Side-chain replacements in a minibinder against a TerD family protein

The target was a TerD family protein from Actinomadura, or possibly one domain of it: MGAALSGAGGVPVAGSAPPPTLSVGFGWTPPPDPRADFDLDASALMLDDAGVVLSEDHFVHFNNPRSPDGAVEHRGPVPDGRGETIDVDLAAVPDRCARIAFAVSVFDAANRGQSLGQVGTVSVRLSRRPDGAAPVRHDVAVRPDDPATAVLLGELTRRDDWAFHAVGRGYPGGLREIVLEHGLAAR

The starting minibinder: MVEYYNKEFESEEEVLEYAEKQVKNFDLKEVPLPEKDSDPRVTIFKTENLLKIAVRKGGLFLRIKVKRVKDEDGKGLLAHIYISDDDEYF

Predicted structure:
């Protein structure tokens, strides 16, 4: 289990008490041909200490945009369509949730003959509200021949304080492969 | 499984009416659902250039992504529609 972009310890994100709301912004380069549509999704998995998603409803995505505790909420696409936003209210994260993983995936990639290599760059940025501090910016450049259809961009962990750990792990099996790896059966 | 790659609509209202019709057609299949999941789970996100709709109810998954196409003759909206009666969506 290698994290291609992990190096030193994580980037602290909480700052002060009470813990902030984080705005997690996902971005991707637009396709060169506007008629060659890519349907990209951002998602989040709320995980326990063992890396297992807390429940099906704690997998936050387009068709399940809010976790039951209200801690993680998908805000949908940004105005230009080149990204999406997920909000994280750190104060509302349940105690048994040790990690929150963030991913970008290409919907229905196999039928469309698409991969992240055709997208190029996928990014994640974390900022705090209301002060607007933006401690995290992490870009993943995907090679044109890379067959990955999803990428795990990084995760928030809490040991003492919340910190972000950059990842850049590609998954040829897409978002399905990510969720199965974290203990969620397909439904 | 039914998939559409492109479907043309004249307005966003027509897209929403299409989505509602698909949900109603699925309800007529008399699929028994757990009480807590009996209502459809509906997500709609809209920006100035994009409309995304997802509906999940029991075995139905419907996903619609709509873009405004400024240069197309006679058409205002192009939609990619995915419809599945398979539980394995990701």
């Amino acid at each position: 289990m290698g994290a291609a972009l992990s190096g030193a310890g994580g980037v602290p994100v909480a700052g002060s008490a009470p813990p902030p709301t984080l705005s997690v912004g996902f971005g991707w380069t637009p396709p060169p041909d506007p008629r060659a549509d890519f349907d990209l999704d951002a998602s989040a998995l709320m995980l326990d200490d063992a890396g297992v998603v807390l429940s099906e409803d704690h997998f936050v995505h387009f068709n399940n945009p809010r976790s039951p505790d209200g801690a993680v909420e998908h805000r949908g696409p940004v105005p230009d369509g080149r990204g999406e936003t997920i909000d994280v209210d750190l104060a509302a994260v349940p105690d048994r949730c040790a990690r929150i993983a963030f991913a970008v995936s290409v919907f229905d990639a196999a039928n469309r003959g698409q991969s992240l290599g055709q997208v190029g760059t996928v990014s994640v940025r974390l900022s705090r509200r209301p002060d607007g501090a933006a401690p995290v910016r992490h870009d993943v450049a995907v090679r044109p021949d890379d067959p990955a259809t999803a990428v795990l961009l990084g995760e928030l962990t809490r040991r003492d304080d919340w910190a972000f750990h950059a990842v850049g792990r590609g998954y040829p099996g897409g978002l399905r492969e990510i969720v199965l790896e974290h203990g969620l059966a397909a439904r | 499984m039914v998939e559409y790659y492109n479907k043309e609509f004249e307005s966003e209202e027509e897209v929403l009416e299409y989505a509602e019709k698909q949900v109603k057609n699925f309800d007529l299949k008399e699929v028994p659902l757990p009480e807590k999941d009996s209502d459809p789970r509906v997500t709609i996100f809209k920006t100035e250039n994009l409309l995304k709709i997802a509906v999940r109810k029991g075995g139905l998954f419907l996903r619609i992504k709509v873009k405004r196409v400024k240069d197309e003759d006679g058409k205002g909206l192009l939609a990619h529609i995915y419809i599945s009666d398979d539980d394995e969506y990701f």

Every structure and effect described here was predicted, and none rests on a binding measurement.

1. The first variant combined K52M and A54E. In the starting template, binder Lys52 formed salt bridges with target Asp41 and Glu84 and lay against Phe62 and Pro77, while binder Ala54 touched target Phe62 and Asn63. Predicted affinity decreased sharply, and no reliable complex emerged. Removing a positive charge and adding a negative one near the target's carboxylates probably hurt, though the replacements could not be separated.

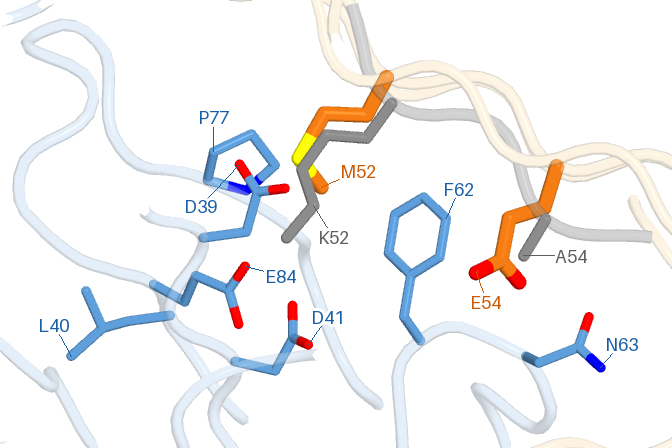
K52M and A54E near target Asp41, Phe62, Asn63 and Glu84, with old side chains gray, new ones orange and target residues blue. Dashes in these pictures mark polar contacts in a single prediction; the text goes by what most predictions agree on, which may be fewer bonds.

2. R63E and E88M came next. Binder Arg63 paired with target Asp39 and Asp41 and rested on Phe62 and Phe107; binder Glu88 paired with target Arg176. The decrease in predicted affinity was large. The binding mode became uncertain, but a glutamate facing aspartates would be expected to repel them.

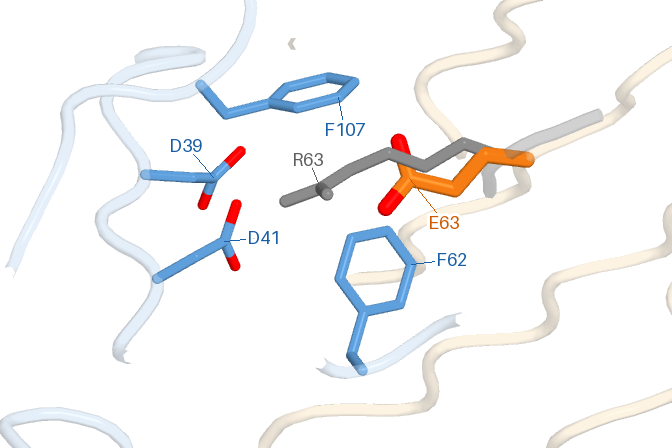
R63E beside target Asp39, Asp41, Phe62 and Phe107.

3. The same charged binder residues were replaced through R63F and E88Q. Predicted affinity decreased, again without a trustworthy pose. Phenylalanine might suit the target's aromatic rings, but it offers the aspartates no charge, and glutamine likewise cannot form a salt bridge with target Arg176.

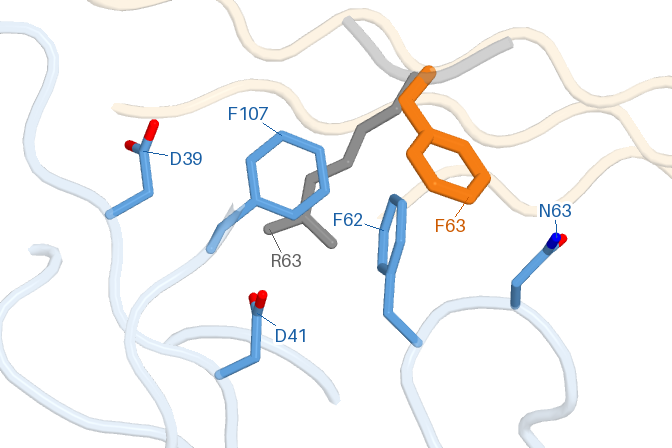
R63F among target Asp39, Asp41, Phe62 and Phe107.

4. Y5R was paired with T43W. Binder Tyr5 only grazed target Asn111 and Arg112, whereas binder Thr43 lay against target Phe62 and hydrogen-bonded to its backbone. The pair decreased predicted affinity and left the complex poorly defined. Tryptophan lacks threonine's hydroxyl and may have been too bulky; the new arginine may also have been unwelcome near target Arg112.

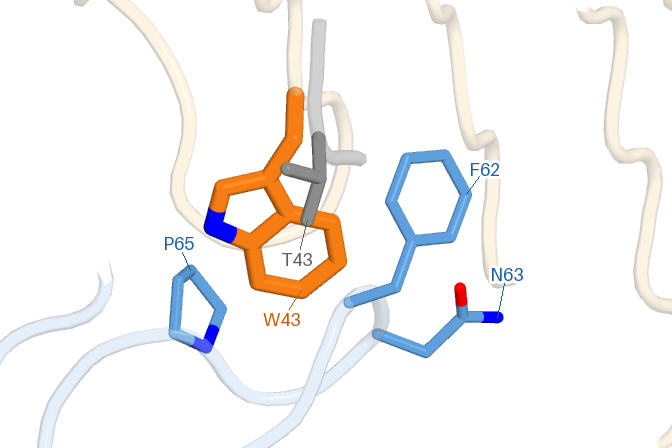
T43W next to target Phe62, Asn63 and Pro65.

5. R63L replaced the binder arginine that bridged target Asp39 and Asp41, and F90D replaced the terminal residue, which brushed target Phe59, Phe107, Leu175 and Arg176. A steep decrease in predicted affinity followed, with no dependable pose. Leucine cannot balance the aspartates, and a new carboxylate probably suited the largely hydrophobic surroundings of the binder's tail poorly.

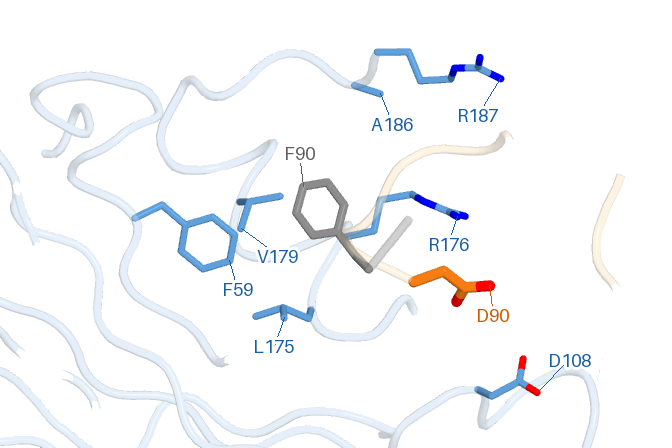
F90D near target Phe59, Leu175, Arg176 and Val179.

6. R63L was tried again, now with R56Y, at a binder arginine that made only glancing contact with target Glu56 and Asn63. Predicted affinity decreased greatly, and the binder could not be placed with confidence. The loss of binder Arg63 was the common thread with variants 2, 3 and 5, making it the likelier cause.

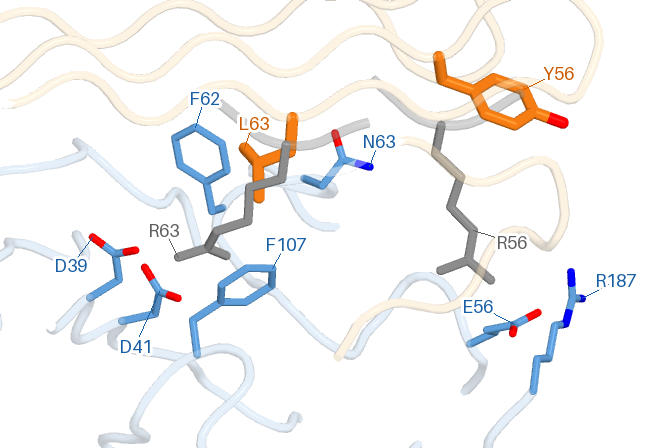
R63L and R56Y with target Asp39, Asp41, Glu56, Phe62 and Asn63.

7. This variant carried R41A and I53Y. Binder Arg41 formed a salt bridge with target Asp57 and both touched and hydrogen-bonded to Asn64; binder Ile53 scarcely reached target Phe62. Predicted affinity decreased. No convincing complex was obtained, so either the lost polar contacts or a strand disturbed by the larger tyrosine could have been responsible.

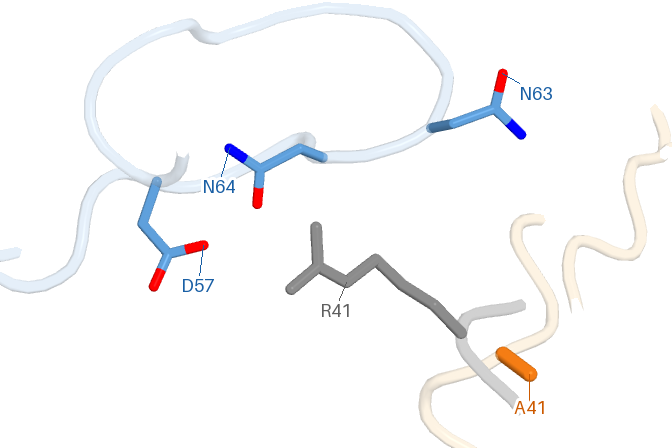
R41A opposite target Asp57, Asn63 and Asn64.

8. V2S and Y4T altered first-strand binder residues that had no consistent contact with the target. Predicted affinity increased, and the variant became the template. Binder Thr4 hydrogen-bonded to target Asp108 and lay against it and Asn111, which Ser2 just touched. Binder Glu3 lost its hydrogen bond to Asn111 but also its unfavorable proximity to Asp108. Binder Arg41 exchanged its salt bridge with target Asp57 for a hydrogen bond to the Asn63 backbone. Presenting a hydroxyl to Asp108 instead of a carboxylate plausibly helped.

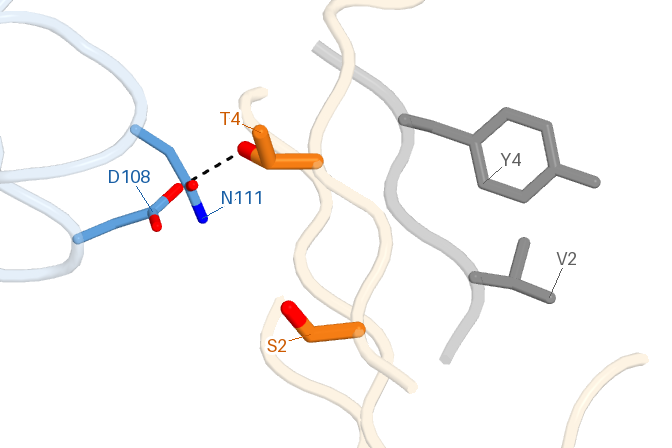
Y4T and V2S beside target Asp108 and Asn111.

9. R63H and Y89F were made on the new template. Binder Arg63 still bridged the target's aspartates, and binder Tyr89 rested on target Phe59 and hydrogen-bonded to the Ala185 backbone. There was a large decrease in predicted affinity, and no credible pose. Histidine is short and mostly neutral, so it probably could not stand in for arginine.

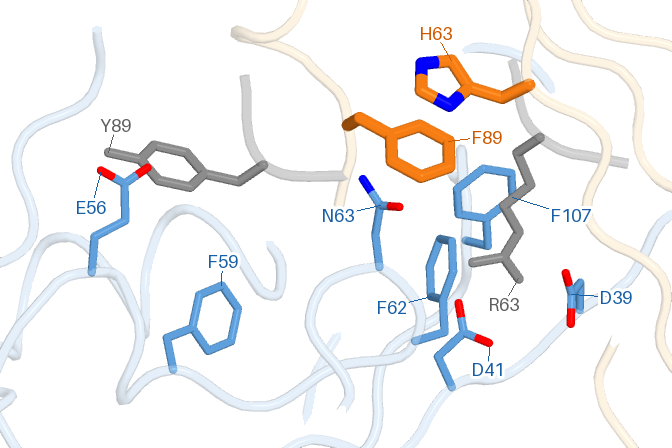
Y89F and R63H with target Asp39, Asp41, Phe59, Phe62 and Phe107.

10. T43M and D87Y replaced the binder threonine that hydrogen-bonded to the backbone of target Phe62 and an aspartate now paired with target Arg176. Predicted affinity decreased. Binder Met43 touched target Pro65 instead, and Tyr87 found no lasting partner. Binder Lys52 left target Pro77 and gained a salt bridge with Asp39. The hydrophobic side chains apparently did not repay the polar contacts they displaced.

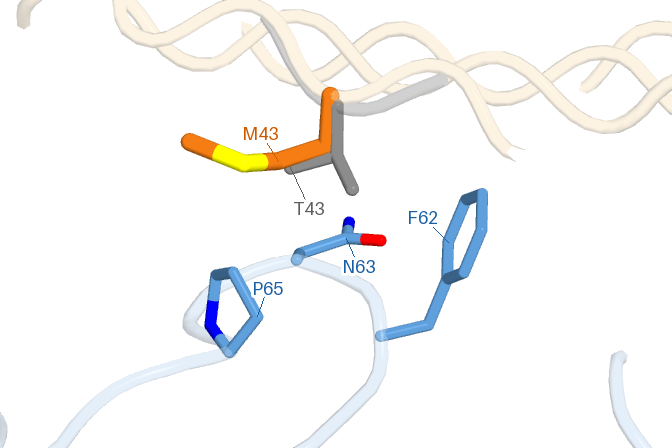
T43M near target Phe62, Asn63 and Pro65.

11. Y89F returned, removing the binder tyrosine that engaged target Phe59 and Ala185, together with K36D at a loop residue lacking any steady target contact. Predicted affinity was essentially unchanged, and the template was kept. Binder Phe89 settled on target His61, while Asp36 made no regular contact. Phenylalanine thus seemed tolerable, pointing to R63H as the problem in variant 9.

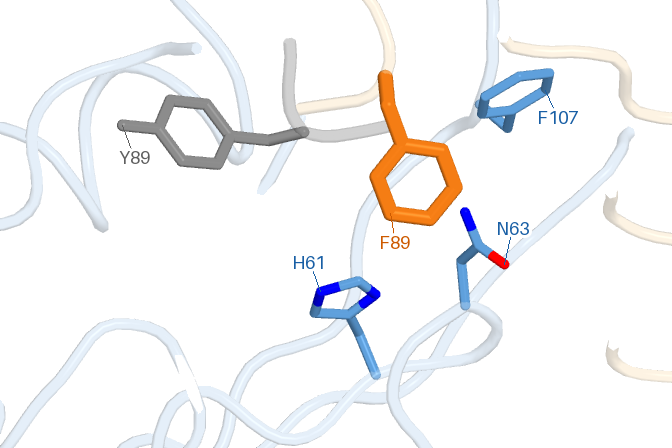
Y89F near target His61, Asn63 and Phe107, with the old binder superimposed on the new pose.

12. F61M accompanied R63E. Binder Phe61 lay on target Asn63 and Phe107, close to where binder Arg63 met Asp39 and Asp41. Predicted affinity decreased markedly. Binder Glu63 touched target Phe62 and hydrogen-bonded to Asn63, but the salt bridges were gone, and binder Met61 kept only Asn63. Binder Lys65 gained contact with target Phe62 and Phe107, which evidently did not compensate for the lost charge pairing and aromatic packing.

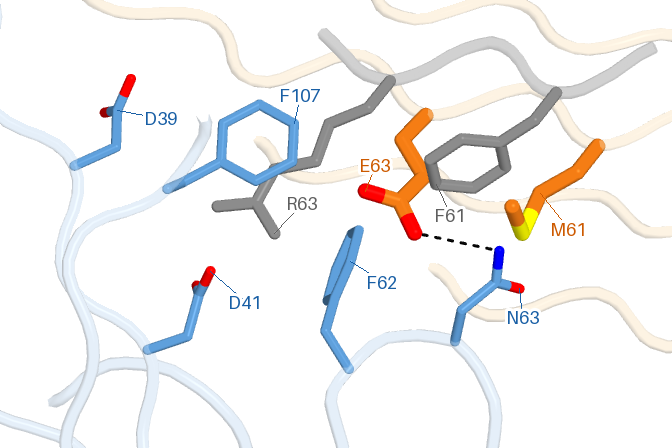
R63E and F61M facing target Asp39, Asp41, Phe62, Asn63 and Phe107.

13. T4S and L50E changed the binder threonine at target Asp108 and Asn111 and a leucine resting on target Pro77. Predicted affinity stayed about level, so neither was retained. Binder Ser4 kept the hydrogen bond to Asp108 without the packing, and Glu50 still lay on Pro77. This suggested that the hydroxyl mattered more than the methyl at position 4, and that position 50 was permissive.

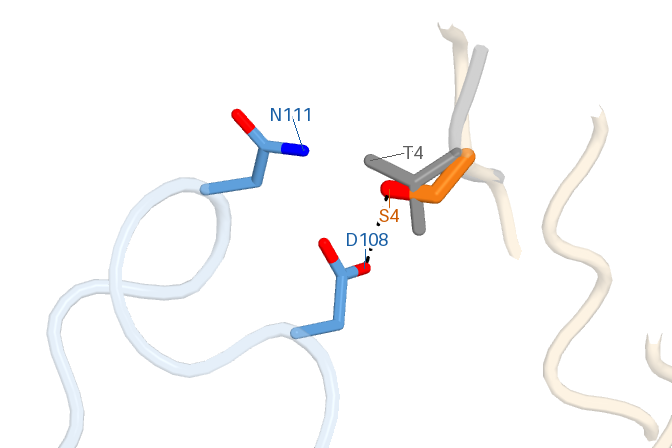
T4S beside target Asp108 and Asn111.

14. L50R was combined with Y89F, at the binder residues touching target Pro77 and Phe59, respectively. An increase in predicted affinity made this the template. Binder Arg50 kept Pro77, reached target Gly81 and hydrogen-bonded to the Asp80 backbone. Binder Phe89 lost the Ala185 hydrogen bond but nestled against target Phe59, Leu175, Arg176 and Val179, a largely nonpolar patch suited to a plain ring. Since Y89F brought no net gain in variant 11, it could not be credited alone.

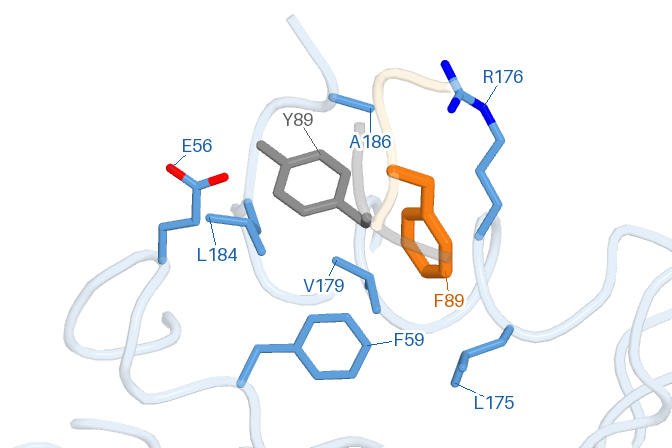
Y89F against target Phe59, Leu175, Arg176 and Val179.

15. P34N replaced a binder loop proline with no stable target contact, and R50V replaced the arginine spanning target Pro77, Asp80 and Gly81. Predicted affinity increased again, and both replacements entered the template. Binder Asn34 touched target Pro65, Val50 retained only Pro77, and binder Thr47 gained a hydrogen bond to the target Pro79 backbone. Valine favors strands and may have steadied this edge, but the contacts did not clearly explain the gain.

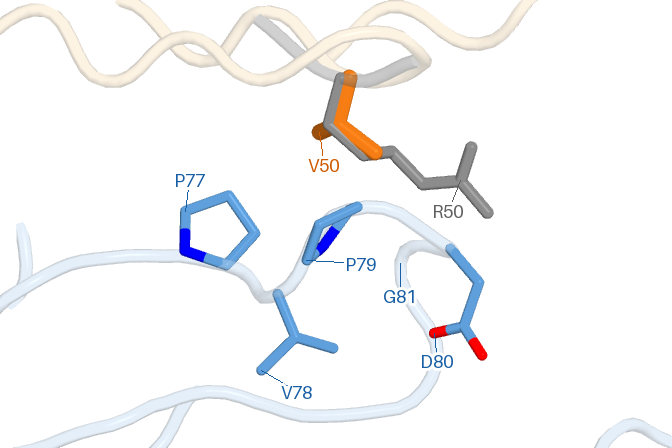
R50V alongside the target segment from Pro77 to Gly81.

16. A54G and Y82L trimmed the binder alanine against target Phe62 and Asn63 and the tyrosine against target Phe107 and Asp108. Predicted affinity decreased substantially. Binder Gly54 hardly reached its former partners, and Leu82 held only Phe107. Binder Arg41 and Thr43 also lost their hydrogen bonds to target Asn63. The smaller side chains probably loosened the central packing, and glycine may have weakened its strand.

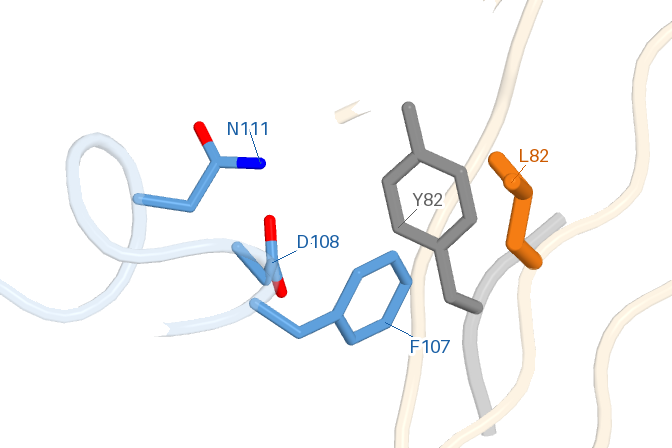
Y82L near target Phe107, Asp108 and Asn111.

The best design was variant 15, which differed from the start by V2S, Y4T, P34N, L50V and Y89F. Its interface was modelled with confidence, and its predicted affinity had increased greatly. Its sequence: MSETYNKEFESEEEVLEYAEKQVKNFDLKEVPLNEKDSDPRVTIFKTENVLKIAVRKGGLFLRIKVKRVKDEDGKGLLAHIYISDDDEFF

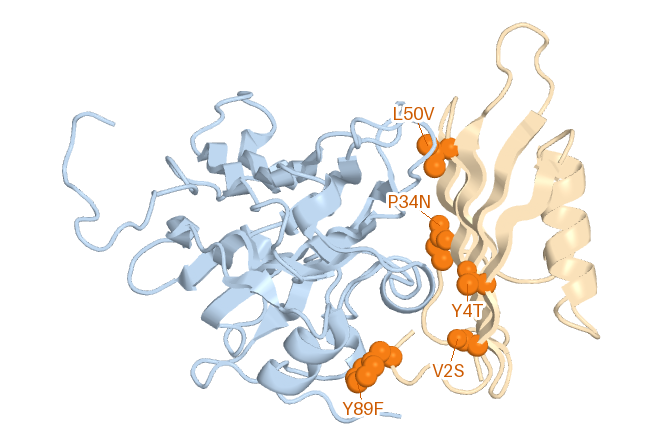
The final complex, with the target pale blue, the binder pale orange and side chains that differ from the start as orange spheres.

The predictions favored a binder sheet that met the target's acidic patch with positive charge. Binder Arg63, facing target Asp39 and Asp41, had the strongest support: every variant lacking it had lower predicted affinity, although each carried a second replacement. Binder Lys52 paired with target Asp41 and Glu84, while the untested Lys65 and Lys67 paired with Asp39 and Asp37.

Around those charges, the favored design covered target Phe62 and Phe107 with binder Phe45, Ala54, Phe61, His80, Tyr82 and Phe90. It placed small hydroxyl-bearing residues at binder positions 4 and 43, for target Asp108 and the Phe62 backbone, and kept Arg41 by target Asn63. At the edges, binder position 50 accepted varied side chains against target Pro77, and Phe89 lay on target Arg176 and Val179. Within the limits of paired replacements, the predictions argued against neutral or acidic residues facing the target's carboxylates, bulk at binder position 43, and smaller side chains over the target's central phenylalanines.